# Nanobody variants against a UpxY family antiterminator

The target is a UpxY family transcription antiterminator from Membranihabitans, and the binder is a nanobody of 116 residues.

Target sequence: MALLDDKKHWYAVRTRNRSEKWVVQQLHDKDVEAWIPLKWSIKKYPGRTRKTQIPLIYGYVFVFIDQREYVKVLEAEGVFEFVRFNQQIPTIPADQIELLKYITGENQTMKVQMTDSVMERGDQVEIIGGELTGMSGELVEFKGKHRVLMRMENVGISFFIEVPKEKLRKKK

Starting nanobody: QVQLVESGGGLVRTGGSLRLSCAASGSNLKIDTVKWYRQAPGLQREWIATIFSSGSTQYASSVEGRFTGSRENEETVYLYLNNLEPEDTAVYYCEVRFYGSDRRYWGQGTQVTVSS

Backbone model:
Amino acid sequence: MALLDDKKHWYAVRTRNRSEKWVVQQLHDKDVEAWIPLKWSIKKYPGRTRKTQIPLIYGYVFVFIDQREYVKVLEAEGVFEFVRFNQQIPTIPADQIELLKYITGENQTMKVQMTDSVMERGDQVEIIGGELTGMSGELVEFKGKHRVLMRMENVGISFFIEVPKEKLRKKK
Amino acid sequence: QVQLVESGGGLVRTGGSLRLSCAASGSNLKIDTVKWYRQAPGLQREWIATIFSSGSTQYASSVEGRFTGSRENEETVYLYLNNLEPEDTAVYYCEVRFYGSDRRYWGQGTQVTVSS
């Protein structure tokens, strides 16, 4: 039973791993807005280099839908289910999607990673320099690098942005 | 009655630019999704762009980087055609789906002609 709004919102769906691009295409063919964050993957072979775009996180596709499109999403081959939180299908704030599109887009000046692993809470920080000045998140240290974690709490996905230490300021 | 009107076509030289518009009238319906197609004489209609309700866009590889879609408002969508080449010559059509409906509507097309 879907309890979606009559107004369109962003949601996350679980998909078969490595089917994310295909799911997005199927949804686009059904006139359903769908999107996934991509990153460049560079493979070097003797005498040539291959660049392809691969999902930043496997098994997830984001959809911008209302109640009338709920069934169309589930009909796409490779879609398992909507992501649920507390037995409800949560919305994703549009500004989180727009931020993710920005940091993973053509500029790709940021080193970004995504995960659905649970991360310990870190100190709250604000970015005070560069393209993301004013963004807030949690400071984490991972393999000797300072990163700002943004949690998409409603869907259990987080992303990391590598930010130089000098461009961070503690909040509180 | 719902009417879709494409406009903005015309004659331009190679390397030129045009702005096409797709406007809905005759109802209080709001545009959900717009697809742009083009058809050159003797060829099948070709999908070239989709503008979703959020403003997000998708493009055919033949036009990516040169064409840009955007939403003006809930009744009007634009397609910017840049760096035009003679092979872009075609009648350009918009296909619209409105909020709350799966029915698709077509405009009558606008001619784009690119000269050498």

The site centers on the target's D31–W35 loop and the adjacent helix residues H28 and D29. Around them lie K8, the aromatic strand residues W10 and F64, and the charged helix residues R68, E69, K72 and K101. Numbering runs sequentially along each chain and follows no antibody scheme. All structures and binding outcomes here are computed, and none has been measured.

## CDR1 and the target's charged loops

In the presence of T33→V, predicted binding appears enhanced over the starting design. The binder's threonine only grazes target D31, whereas valine packs against it, and binder F52 also gains contact with D31. Replacing a hydroxyl with a methyl preserves the branched shape and probably makes a snugger fit. This variant becomes the best design so far.

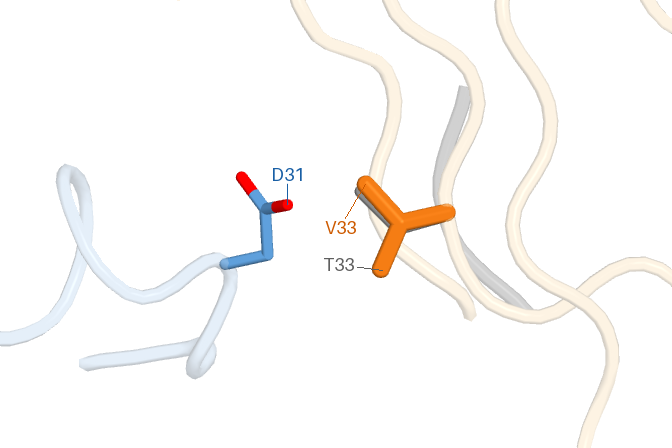
T33→V beside target D31, with the old side chain in gray, the new one in orange and the target residue in blue. Throughout, dashed lines are the polar contacts of just the one model drawn; the text follows the consensus of the predictions, so the two can differ.

D32→Q greatly weakens predicted binding. The binder's aspartate forms a salt bridge with target K8, while also lying near the like-charged target E69. With glutamine, the nanobody cannot be placed reliably on the target. The attraction to K8 seems to outweigh any repulsion from E69, and D32 stays.

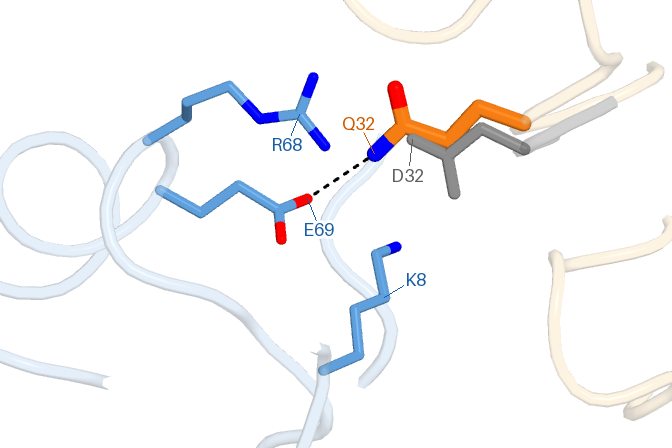
D32→Q with target K8, R68 and E69.

## Around target D31

The modelled grip of the R97→F variant loosens sharply. This CDR3 arginine makes a salt bridge with target E69, packs against target D31 and hydrogen-bonds to its backbone, despite having the positive target residues K8 and K72 nearby. The variant yields no trustworthy complex, plausibly because phenylalanine can supply neither polar interaction. R97 is retained.

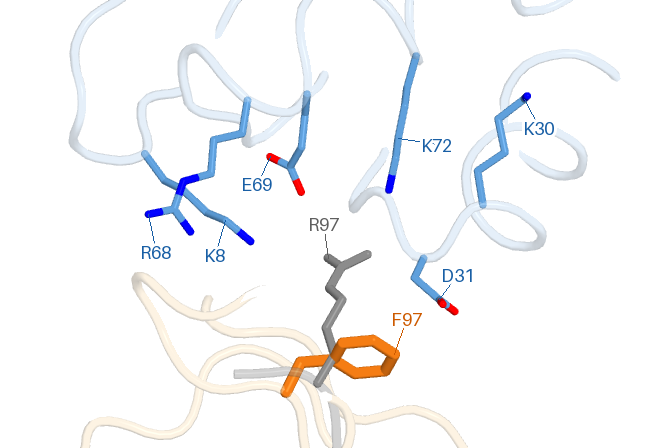
R97→F among target K8, D31, E69 and K72.

With F52→P in CDR2, predicted binding appears greatly diminished. The binder's phenyl ring lies across target H28, D31, V32 and E33. Proline offers much less surface and constrains the backbone, though without a dependable model of the complex these effects cannot be separated. The mutation is dropped.

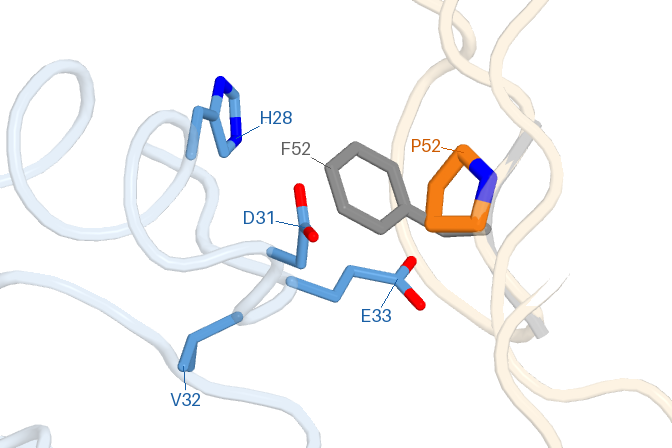
F52→P laid onto the earlier design's pose, with target H28, D31, V32 and E33.

K35→S weakens computed binding. The CDR1 lysine reaches target D31 to form a salt bridge, while the short, neutral serine hardly meets it. Losing that charge pair is the likely cost, and the design keeps K35.

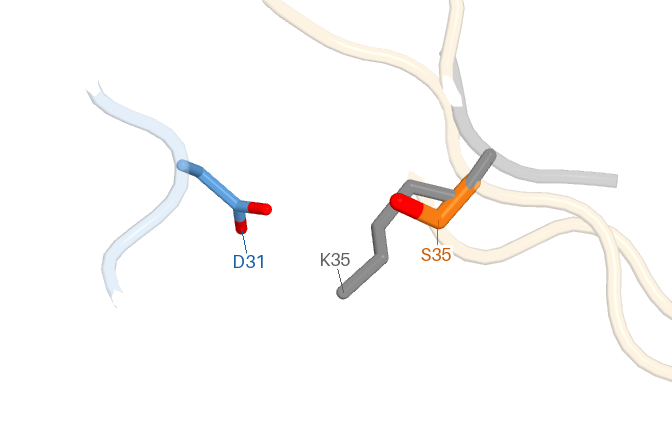
K35→S beside target D31.

## CDR2 and the surface around target E33

The predicted hold of the F52→L variant is far looser. Leucine remains hydrophobic but lacks the flat ring that covers target H28 and D31 through E33, and no convincing bound arrangement emerges. Hydrophobicity alone seems insufficient here, so F52 remains.

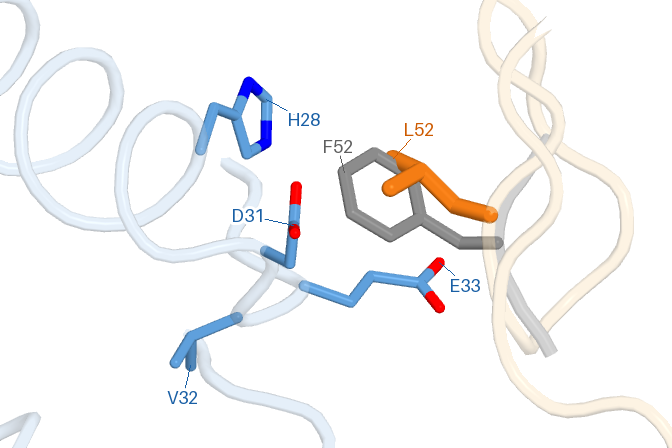
F52→L with target H28, D31, V32 and E33.

In the presence of S53→A, modelled binding appears enhanced. The binder's serine hydrogen-bonds to target K8; alanine gives up that bond and packs against both K8 and target F64. A hydrogen bond that competes with water may be worth less than a methyl group settled beside an aromatic ring. The best design so far now carries T33→V/S53→A.

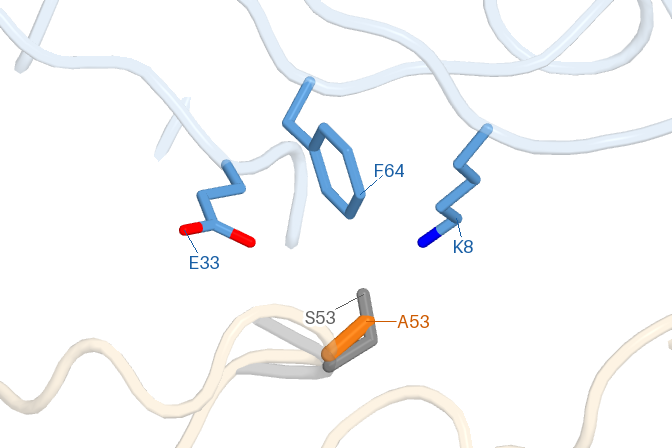
S53→A with target K8, E33 and F64.

F52→L, now made alongside A53, again weakens predicted binding severely. In this background the binder's phenylalanine rests on target H28, D31 and E33, and the leucine variant again has no reliable placement. The new packing next door apparently cannot make up for the ring, and the mutation is discarded.

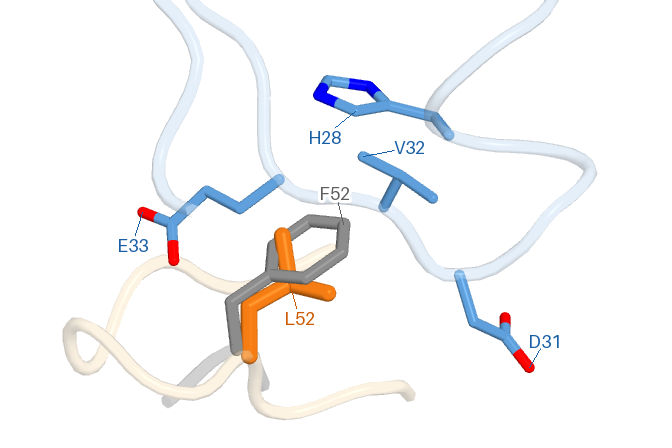
F52→L shown against target H28, D31, V32 and E33.

The computed grip of the F52→V variant loosens greatly. Valine is shorter still and branches close to the backbone, so it is unlikely to span target H28, D31 and E33 as the ring does. Its complex is too uncertain to interpret. Together, the proline, leucine and valine results suggest a need for a broad side chain, and F52 is kept.

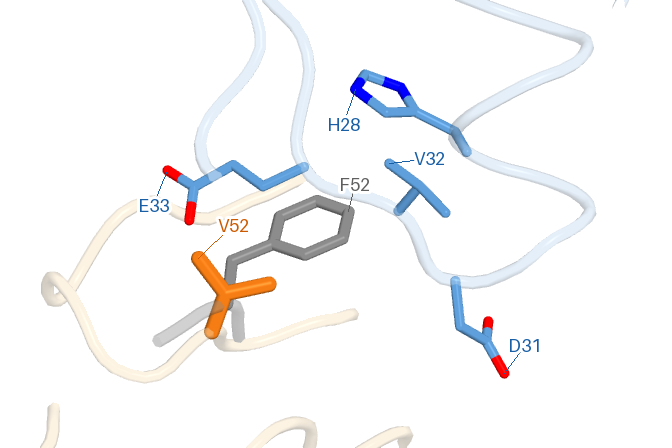
F52→V laid onto the earlier design's pose, with target H28, D31, V32 and E33.

With Q58→L, predicted binding appears essentially unaffected. The binder's glutamine both packs against target H28 and hydrogen-bonds to it. Leucine keeps only the packing, while binder K35 picks up packing against target D31. The hydrogen bond seems either dispensable or compensated, and with no clear gain Q58 stays.

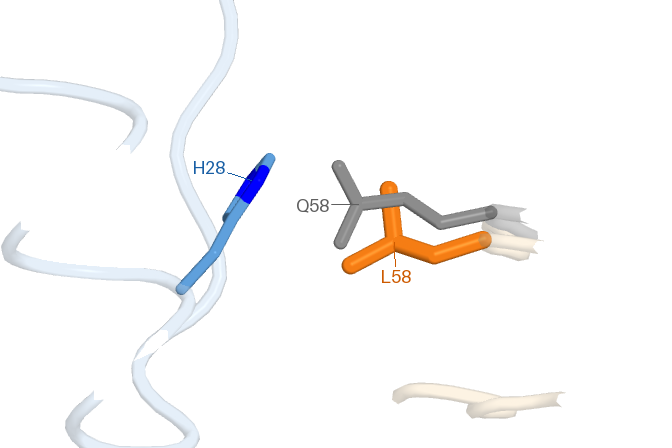
Q58→L beside target H28.

S54→K improves predicted binding. The binder's serine touches target F64 and hydrogen-bonds to target E33 through both side chain and backbone. Lysine keeps the backbone bond, adds another to target K101, and lies against target W10, E33 and F64. Its long hydrocarbon stem probably suits the aromatic patch; no salt bridge appears for its charged tip.

Nearby, binder G55 and S56 gain backbone hydrogen bonds to E33, although S56 loses its bond to K101. Binder Y99 comes off target K8, and binder E95 no longer sits close to the like-charged target D31, so the benefit may be spread over several shifts. The best design so far becomes T33→V/S53→A/S54→K.

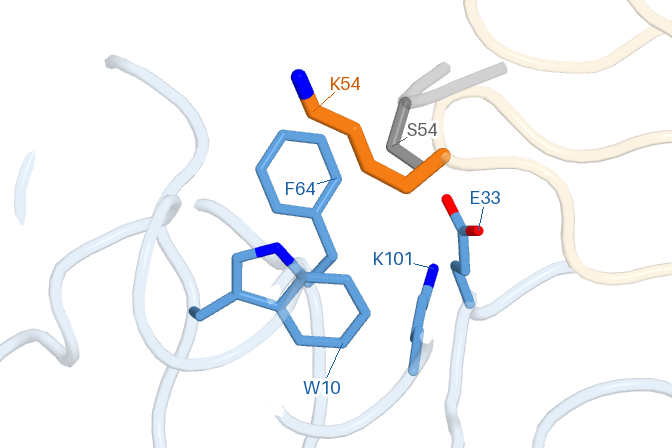
S54→K with target W10, E33, F64 and K101.

## CDR1 and CDR3, toward target K8 and R68

The modelled grip of the D32→S variant slackens sharply. Serine removes the binder charge that pairs with target K8 and lies near target E69, and the prediction settles on no credible complex. Both a longer and a shorter neutral residue now fare poorly, which points to the negative charge as the useful feature. D32 is retained.

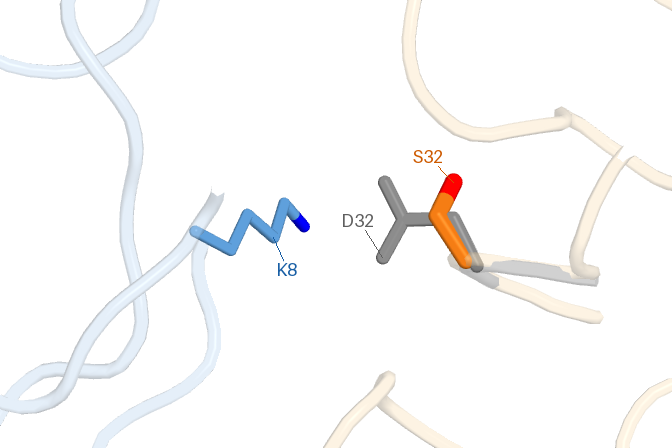
D32→S laid onto the earlier design's pose, with target K8.

In the presence of S101→G, computed binding appears about the same. This CDR3 position only brushes target R68, whether it holds serine or glycine, so the side chain probably contributes little. The mutation is not carried forward.

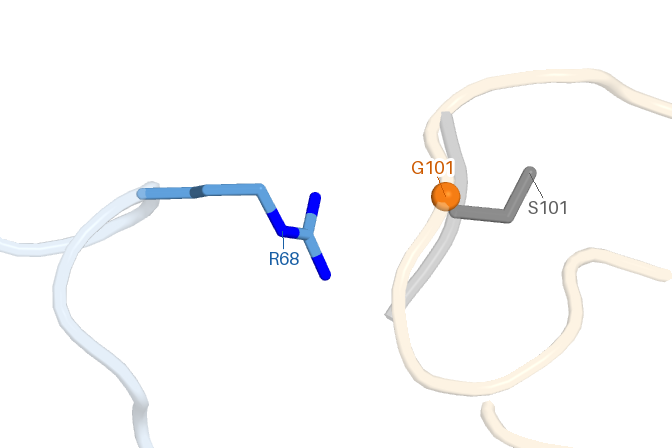
S101→G near target R68.

N28→G has no appreciable effect on predicted binding. Neither asparagine nor glycine makes a lasting contact with the target from this CDR1 position, which is consistent with the unchanged result. N28 stays.

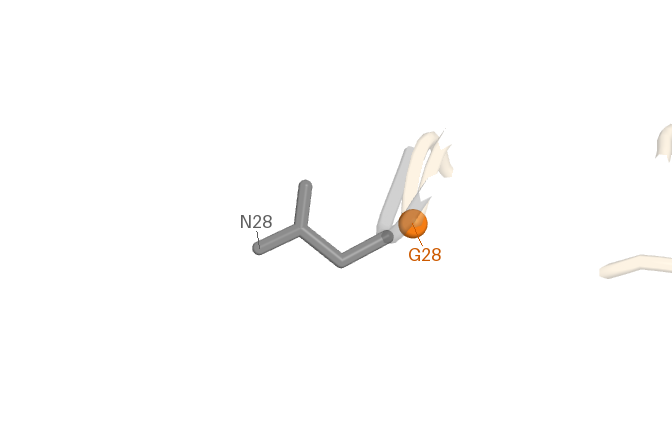
N28→G, with no target residue close enough to be drawn.

The predicted grip of the R97→H variant loosens. The binder's arginine reaches target E69 and the backbone of target D31, whereas histidine makes no persistent contact. Binder G100 also loses its backbone hydrogen bond to target R68, though Y99 returns to target K8. Like phenylalanine, the mostly neutral histidine probably lacks the reach and charge this position uses, and R97 is kept.

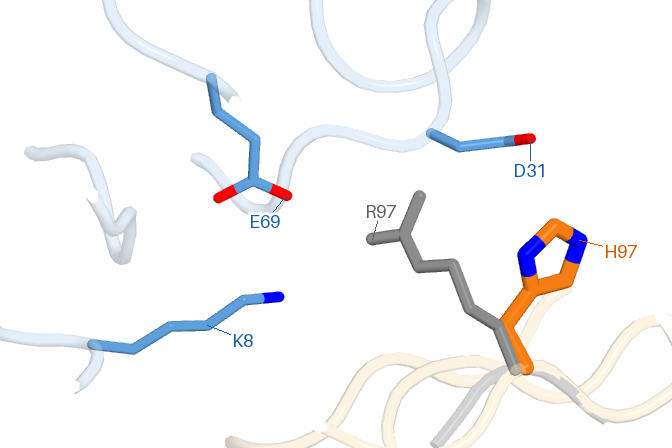
R97→H with target K8, D31 and E69.

With G100→E in CDR3, modelled binding appears little changed. The backbone hydrogen bond to target R68 survives, but the new carboxylate sits near the like-charged target D66. Binder Y99 meanwhile gains packing against target K8 and F64. These effects may cancel or may each be small, and the design keeps G100.

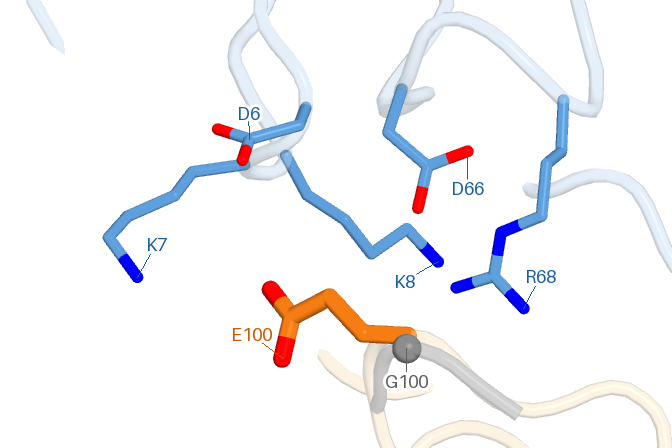
G100→E with target D6, K7, K8, D66 and R68.

## The whole interface

The best design overall is T33→V/S53→A/S54→K. It is predicted to bind far better than the starting nanobody, with moderate confidence in the modelled interface.

Final nanobody: QVQLVESGGGLVRTGGSLRLSCAASGSNLKIDVVKWYRQAPGLQREWIATIFAKGSTQYASSVEGRFTGSRENEETVYLYLNNLEPEDTAVYYCEVRFYGSDRRYWGQGTQVTVSS

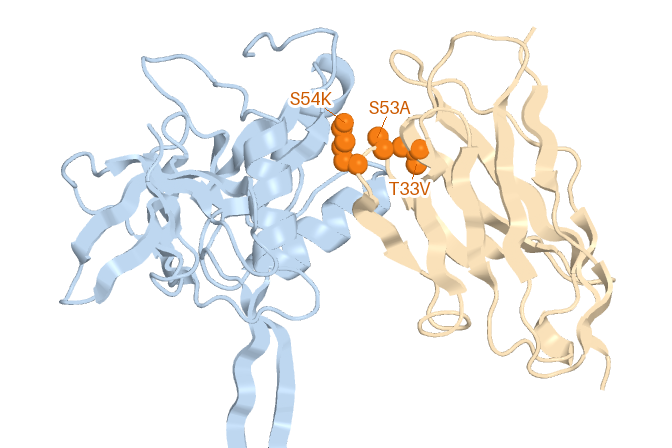
The final complex, with the target in pale blue, the binder in pale orange and the side chains that differ from the start as orange spheres.

The predictions favor a binder whose CDR2 combines close packing with backbone hydrogen bonds to target E33. That means a broad aromatic ring at binder position 52 over target H28 and D31–E33, a small nonpolar residue at 53 against target F64, and a long side chain such as lysine at 54 along target W10 and F64. In CDR1, valine is preferred to threonine at 33.

They also favor keeping the surrounding charge pairs: binder D32 with target K8, binder K35 with target D31, and binder R97 with target E69. Binder positions 28, 58, 100 and 101 each tolerate the one substitution tried, without clear benefit. The changes to avoid, by these predictions, are removing the charge at 32, 35 or 97 and replacing the ring at 52 with a smaller aliphatic side chain.